# Side-chain edits in a minibinder against a Marinobacterium DUF2383 domain-containing protein

Target sequence: MLEARDSQVVNELIAVCVDGARFYETAAREVEDSELRILFREMGSTRQTIAEALAHKLKELGYEPDISGTLAGRMKQLYTELRARLADNGDQRYIADLESLEANALHDFKLSTHKVKSTRVAQELANHLATIQLSHDQLRALKQTRLDRI

Starting minibinder, 75 residues: DERRERLREAFRRAMRAAVEESGTDDPDDVLDLLGRLLESILRSLDDSSSSEEKLFVIDTFFEVMPDFFLELLDN

Computed backbone of the complex, before any changes:
């Protein structure tokens, strides 16, 4: 039986992933560069898949997943959208803010992997770390490459 | 800054009025409502308004939002 503390930690990570998926979906609609649209759709899909995997794990263990995301995440997304529309380089704004979002997600997953008491849950979280690390590395590299073009 | 403080107060009043008119207290609905309010405010600025002025409006609105939600949730 999963402890209530562990289920709360997993739900917080589900929220991180839902916020990220929604943010990527909006970014894909708003950016001008077609290659960024494709990349952001793929990254959003990956975040959604992680959220669904964690939600499925909670359901298997008798807990109700919360897939609504957070109010703070929606506020940050709206803020970025409006700032990017007024920026000279709106695509760069999305890249920078999504890189920051991925850095925070990576931190939260690493911390949670050590925090949960269930070995099975810790392994599940750790299985997603490589994917999140890759996403963060891609955005960081893209952020740097596009700054160099300016 | 007196200008920023006056704008904060104006935004608080506008947010409060919009929520009261809508009749909702669901935080997700309120966020959607406030997003539409801000977009309406930005449209009312004419096209000659500088990007800097529009960014000042956006930044100020988002400074008020978290405190507004805290007040709303306390009720």
């Amino acid at each position: 039986m999963l402890e209530a503390r562990d289920s709360q930690v997993v739900n917080e990570l589900i929220a991180v992933c839902v916020d990220g998926a929604r943010f990527y979906e909006t970014a894909a609609r708003e950016v001008e560069d077609s290659e960024l649209r494709i990349l952001f759709r793929e990254m959003g899909s990956t975040r959604q898949t992680i959220a669904e995997a964690l939600a499925h794990k909670l359901k298997e263990l008798g807990y109700e997943p919360d897939i609504s995301g957070t109010l703070a995440g929606r506020m940050k997304q709206l803020y970025t959208e409006l700032r990017a529309r007024l920026a000279d380089n709106g695509d760069q704004r999305y890249i920078a803010d999504l890189e920051s979002l991925e850095a925070n997600a990576l931190h939260d997953f690493k911390l949670s992997t050590h925090k949960v008491k269930s070995t099975r849950v810790a392994q599940e979280l750790a299985n997603h770390l490589a994917t999140i690390q890759l996403s963060h590395d891609q955005l960081r590299a893209l952020k740097q490459t596009r700054l160099d073009r300016i | 800054d007196e200008r920023r403080e006056r704008l904060r107060e104006a935004f608080r009043r506008a947010m409060r009025a919009a929520v009261e008119e809508s009749g909702t207290d669901d935080p997700d609905d309120v966020l959607d409502l406030l997003g539409r309010l801000l977009e309406s405010i930005l449209r009312s600025l004419d096209d000659s308004s500088s990007s800097e002025e529009k960014l000042f409006v956006i930044d100020t609105f988002f400074e008020v939002m978290p405190d507004f939600f805290l007040e709303l949730l306390d009720n």

The site on the DUF2383 domain-containing protein was a helical stretch and the loop preceding it, Ser68 to Thr70. Target Leu71, Met75, Leu78, Tyr79, Leu82 and Leu86 formed a largely hydrophobic strip, bordered by Arg74, Glu81, Arg83 and Arg85. The binder faced this strip with its second and third helices.

All structures and effects described here came from computation, and none was measured experimentally. Each mutant of the binder was made from the working design, the best obtained up to that point, and compared with it.

## The surroundings of target Met75

Leu31→Ile, in helix 2, was predicted to weaken binding greatly. The leucine had rested against target Leu71, Arg74 and Met75. Isoleucine kept the first two contacts but lost Met75, and a new contact between binder Ile58 and target Leu86 did not compensate. Because the two side chains are isomers, shape was the likely cause: isoleucine branches nearer the backbone and carries less bulk at its tip.

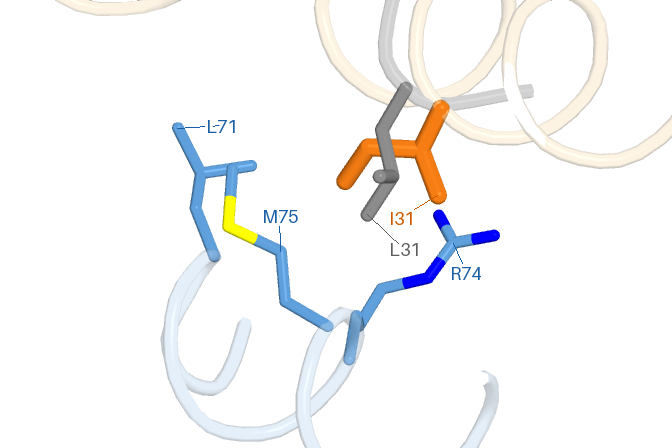
Leu31→Ile, with the old side chain in gray, the new one in orange, and target Leu71, Arg74 and Met75 in blue. The close-ups each come from a single predicted structure, whose polar contacts are dashed; the text goes by what most predictions agree on, which may be fewer bonds.

Pro66→Gly, in helix 3, left computed binding essentially unchanged and was not kept. Proline had made no persistent contact with the target, and glycine only grazed target Met75, so little was exchanged at the interface.

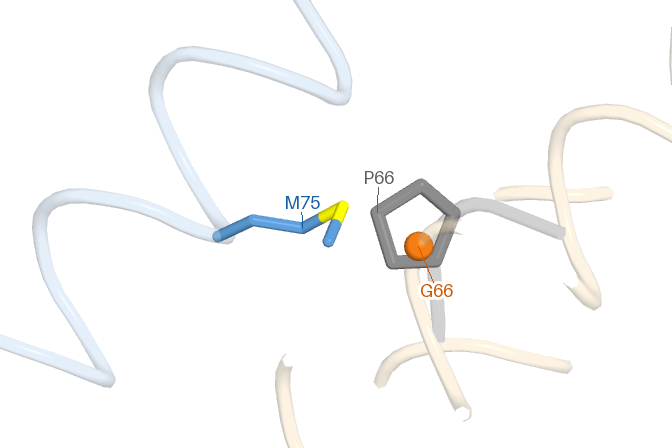
Pro66→Gly beside target Met75.

## Helix 3 and the face around target Tyr79

Gly35→Trp + Lys54→Met + Asp59→Met + Phe62→Met was far less likely to bind, by the model, and could not be placed reliably on the target. Binder Gly35 had skimmed target Leu78, while binder Lys54 lay against target Leu86. Binder Asp59 had formed a hydrogen bond to target Tyr79 and a salt bridge to Arg83, and binder Phe62 had covered target Leu78, Tyr79 and Leu82. Methionine supplies neither a carboxylate nor a ring, and tryptophan may have crowded the interface, but the four effects could not be separated.

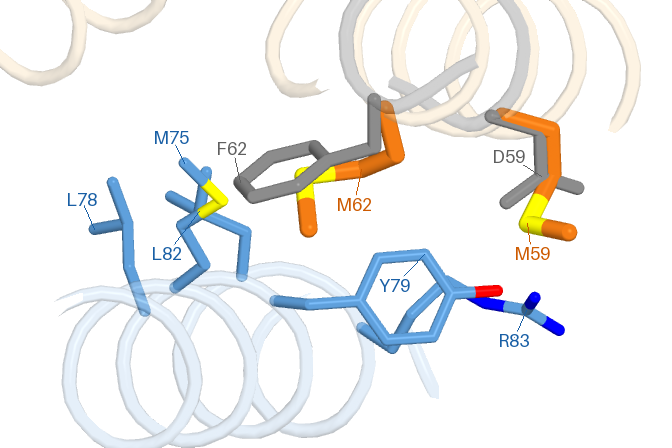
Phe62→Met and Asp59→Met superimposed on the working design's pose, with target Leu78, Tyr79, Leu82 and Arg83.

Pro27→Leu + Asp28→Glu + Lys54→Thr + Asp59→Tyr was computed to be highly unfavorable. No dependable bound arrangement emerged. The edits replaced residues that had brushed target Leu71, paired with Arg74, leaned on Leu86, and engaged Tyr79 and Arg83, respectively. Loss of the charge on binder Asp59, shared with the previous mutant, was one possible contributor.

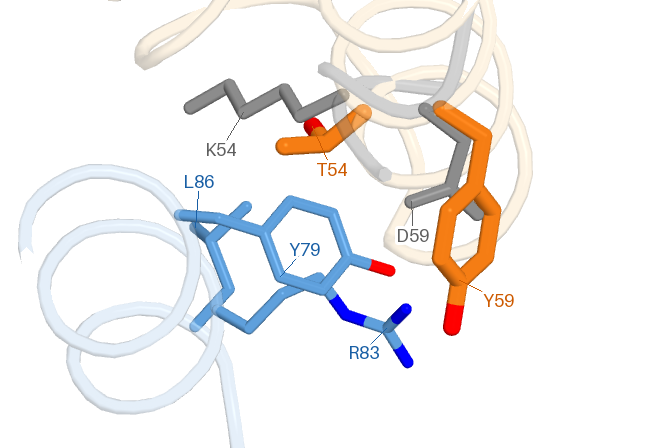
Asp59→Tyr and Lys54→Thr overlaid on the working design's pose, near target Tyr79, Arg83 and Leu86.

With Phe62→Leu alone, computed binding went down sharply. The model again found no convincing complex, although leucine preserved the hydrophobic character of the position. The broad aromatic ring was probably needed to span target Leu78, Tyr79 and Leu82 at once.

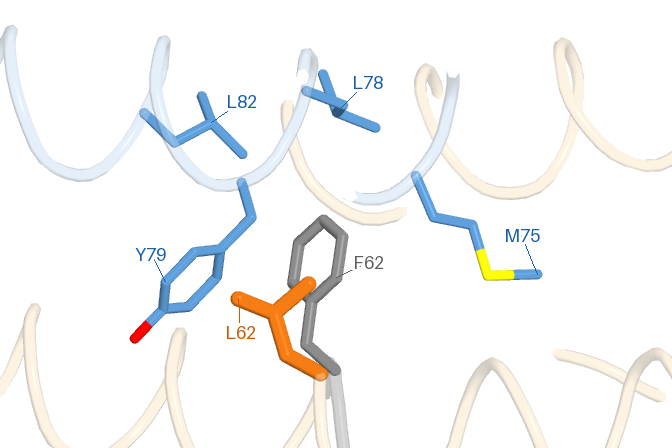
Phe62→Leu placed on the working design's pose, among target Met75, Leu78, Tyr79 and Leu82.

## The ends and the charged rim of the strip

Asp28→Phe, in helix 2, was predicted to strengthen binding, and this mutant became the working design. Aspartate had lain against target Arg74 and formed a salt bridge with it. Phenylalanine gave up the charge pair but still contacted Arg74, and also reached target Thr70 and Leu71. The wider packing apparently outweighed a salt bridge at the edge of the site, where water competes for charged groups.

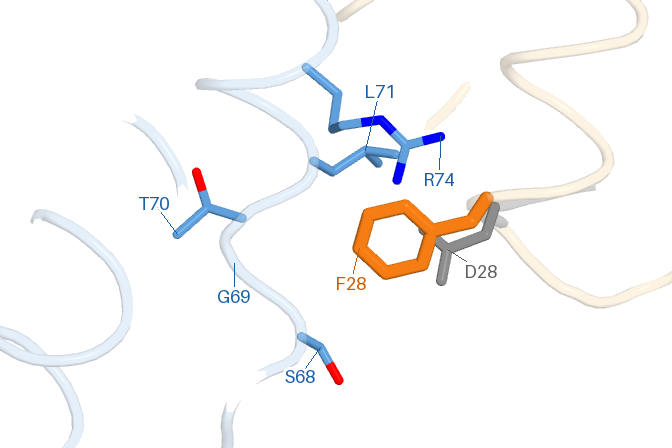
Asp28→Phe with target Ser68, Gly69, Thr70, Leu71 and Arg74.

The mutant Phe28→Leu + Leu31→Arg + Glu39→Lys + Asp59→Glu was predicted to bind much worse. Its position on the target was uncertain. It removed the new ring, put a charge where binder Leu31 had met target Leu71 and Met75, reversed a charge near target Arg85, and lengthened the partner of target Arg83. Burying arginine would plausibly be costly, though that edit was not tested alone.

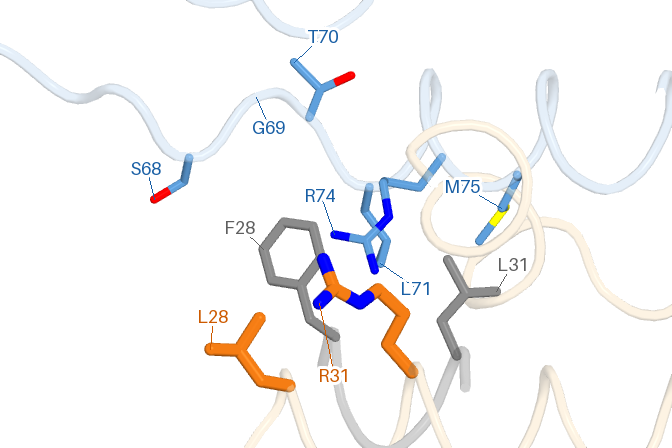
Leu31→Arg and Phe28→Leu superimposed on the working design's pose, with target Thr70, Leu71, Arg74 and Met75.

Leu55→Ala, in helix 3, was computed to be unfavorable. Leucine had nestled against target Arg83 and Leu86, which the methyl group of alanine scarcely reached. Binder Ile58 picked up contacts with both, but these seemingly could not replace the lost packing.

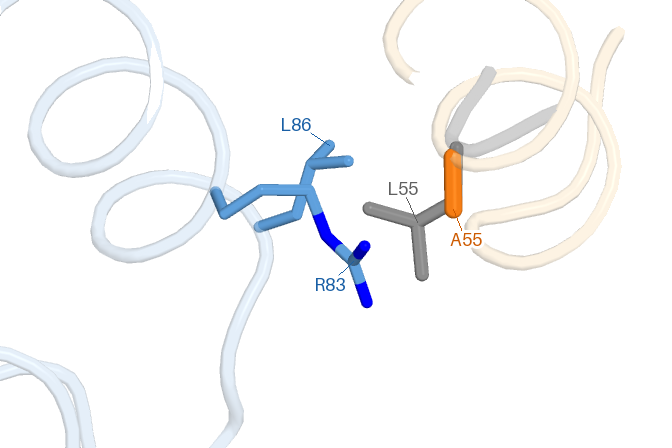
Leu55→Ala opposite target Arg83 and Leu86.

Phe28→Val was predicted to weaken binding substantially. Valine retained target Arg74 but lost Thr70 and Leu71. Offering neither the reach of phenylalanine nor the salt bridge of aspartate, it suggested that hydrophobicity alone was insufficient here.

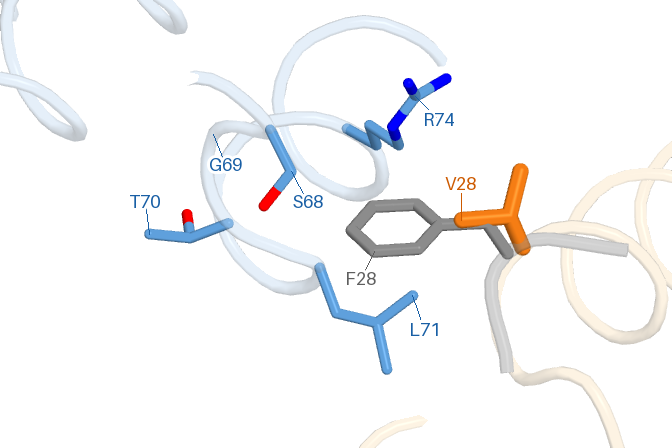
Phe28→Val beside the target loop from Ser68 to Thr70, with Leu71 and Arg74.

Glu39→Val, in helix 2, lowered computed binding. Glutamate had made only a glancing contact with target Arg85, and valine made no lasting contact at all. So small a difference did not readily explain the result, although valine's lower helix propensity or the loss of charge may have mattered.

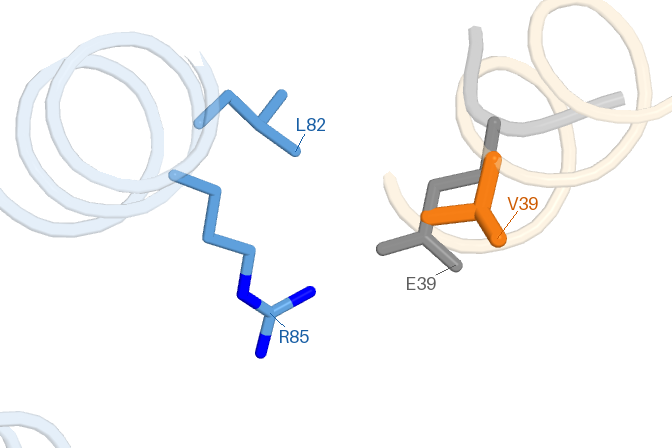
Glu39→Val near target Leu82 and Arg85.

## The hydrophobic patch from target Leu71 to Leu78

Glu39→Met + Leu55→Tyr + Phe62→Val + Met65→Phe made the design much less likely to bind, by the model. The new contacts could not be assigned with confidence. Previously, the four binder residues had respectively grazed target Arg85, touched Arg83 and Leu86, spanned the strip from Met75 to Leu82, and rested on Met75. The result was consistent with Phe62→Leu, but the other edits may also have contributed.

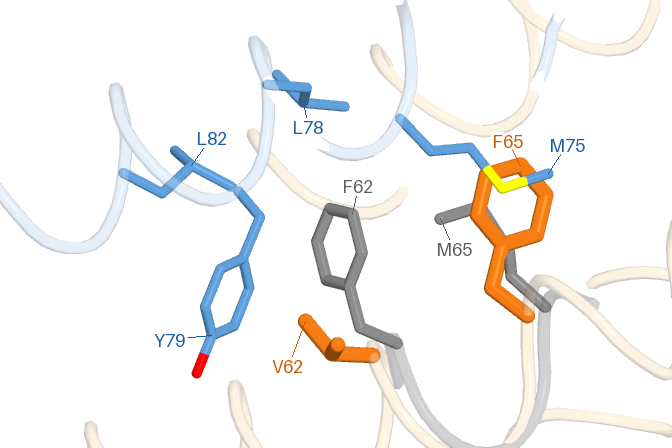
Phe62→Val and Met65→Phe overlaid on the working design's pose, with target Met75, Leu78, Tyr79 and Leu82.

With Phe69→Pro, in helix 3, the binder was predicted to bind worse. The ring had covered target Leu71 and Met75, whereas proline held neither, and binder Phe62 also lost its contact with target Met75. Proline lacks a backbone amide hydrogen, so it may have disturbed the helix as well as removing nonpolar surface.

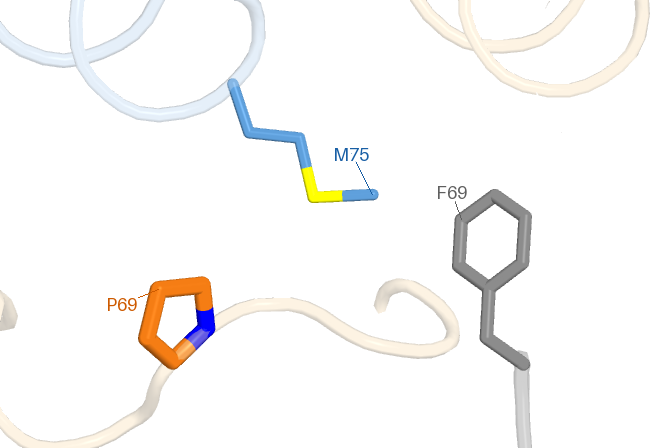
Phe69→Pro near target Met75, with the earlier binder superimposed on the mutant's pose.

Leu31→Phe was computed to be favorable and joined Phe28 in the working design. The ring preserved leucine's contacts with target Leu71, Arg74 and Met75 and added Leu78. Together with the isoleucine mutant, this suggested that position 31 rewarded nonpolar coverage of the strip.

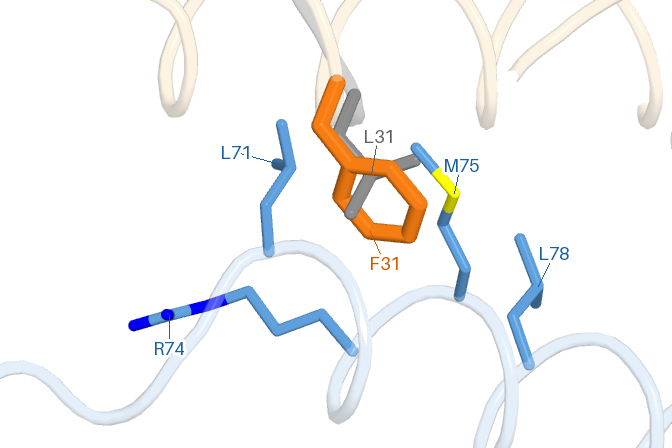
Leu31→Phe against target Leu71, Arg74, Met75 and Leu78.

## The stretch from target Glu81 to Leu86

With Glu2→Arg + Arg8→Lys + Leu38→Ile + Glu39→Arg, computed binding went up, and all four edits were carried forward. Positions 2 and 8, in helix 1, had no stable target contact before or after. Binder Ile38 met target Leu82 as leucine had, and binder Leu42 now joined it there. Binder Glu39 had by this stage no regular partner, whereas Arg39 formed a salt bridge with target Glu81, despite lying near the like charge of target Arg85. Both the salt bridge and the added packing were plausible sources of the gain, but no edit was isolated.

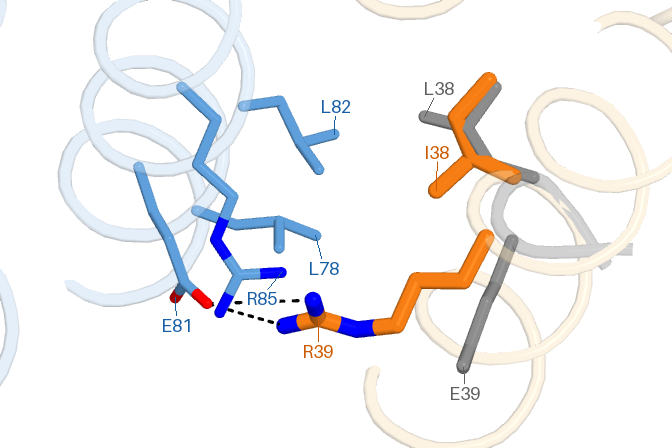
Glu39→Arg and Leu38→Ile with target Leu78, Glu81, Leu82 and Arg85.

Ser51→Leu, in helix 3, was computed to be roughly neutral and was not retained. Leucine turned a marginal contact with target Leu86 into a full one. It may have added little because binder Lys54 and Leu55 already covered that residue.

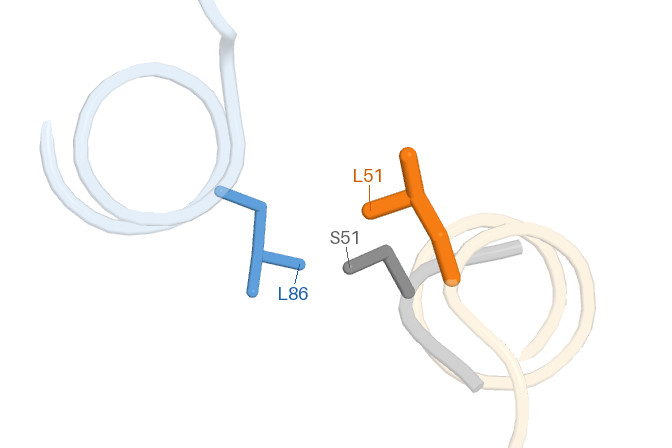
Ser51→Leu next to target Leu86.

## Helix 2 opposite target Leu71 and Leu78

Pro27→Ile + Phe28→Val + Asp59→Leu + Phe69→Tyr was predicted to bind far worse. Binder Pro27 had by now settled against target Leu71, which isoleucine hardly reached. Binder Phe28 had contacted target Ser68, Leu71 and Arg74, but valine only brushed Arg74. Binder Leu59 still lay on target Tyr79, without the hydrogen bond or the salt bridge to Arg83, while binder Tyr69 kept the contacts with target Leu71 and Met75. Phe28→Val had already been costly alone and probably accounted for part of the decline.

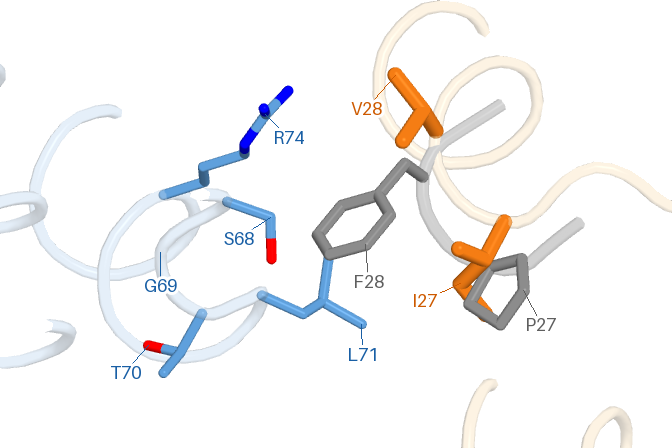
Phe28→Val and Pro27→Ile beside target Ser68, Thr70, Leu71 and Arg74.

Pro27→Asp sent computed binding steeply down. Proline had packed against target Leu71, and the mutant yielded no trustworthy complex. A carboxylate probably suited this nonpolar neighbor poorly, and the loss of proline's backbone rigidity may have added to the cost.

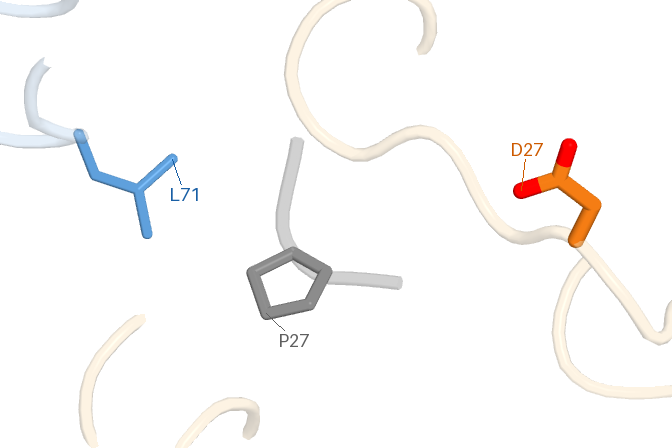
Pro27→Asp placed on the working design's pose, next to target Leu71.

Gly35→Ala made no appreciable difference to predicted binding, and glycine was kept. Both residues only skimmed target Leu78, so the extra methyl group seemed to fit without adding useful packing.

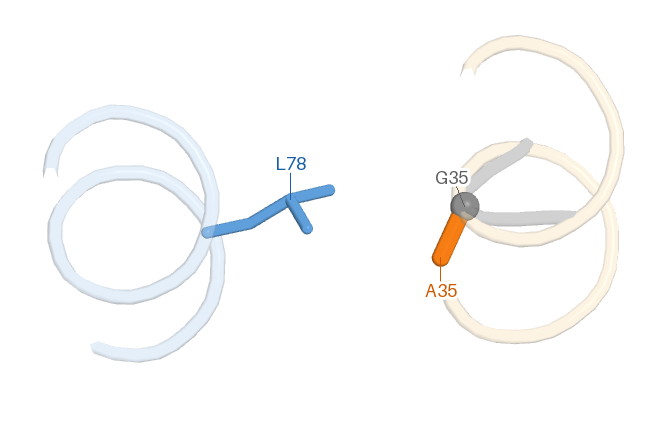
Gly35→Ala facing target Leu78.

## The interface as a whole

The best design carried Glu2→Arg + Arg8→Lys + Asp28→Phe + Leu31→Phe + Leu38→Ile + Glu39→Arg. It was predicted to bind far better than the starting design, and its interface was modelled with confidence.

Final sequence: DRRRERLKEAFRRAMRAAVEESGTDDPFDVFDLLGRLIRSILRSLDDSSSSEEKLFVIDTFFEVMPDFFLELLDN

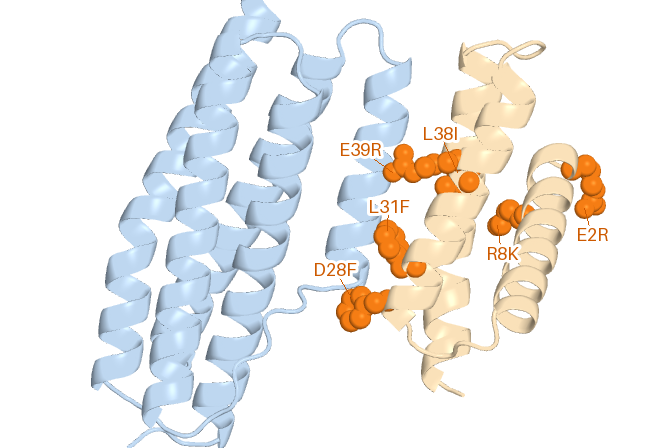
The final complex, with the target in pale blue, the binder in pale orange, and side chains that differ from the start as orange spheres.

The predictions favored a binder that covered the target's hydrophobic strip with large nonpolar side chains. Phenylalanine was the best residue tried at binder position 28, over target Leu71 and Arg74; at 31, over Arg74, Met75 and Leu78; and at 62, over Met75, Leu78, Tyr79 and Leu82. Single edits also supported keeping binder Pro27 and Phe69 at one end of the strip and Leu55 at the other. Binder Ile38, Leu42, Lys54, Ile58, Met65 and Pro66 completed the packing. Along the rim, the favored design paired binder Asp59 with target Tyr79 and Arg83, and binder Arg39 with target Glu81, although the evidence for both came only from combined edits.

The predictions argued against β-branched residues at binder positions 28, 31 and 39, smaller side chains at 55 and 62, aspartate at 27 and proline at 69. Added bulk at 35 (alanine) or 51 (leucine) brought no computed benefit, whereas the larger side chains at 28 and 31 were favored when they reached additional target residues.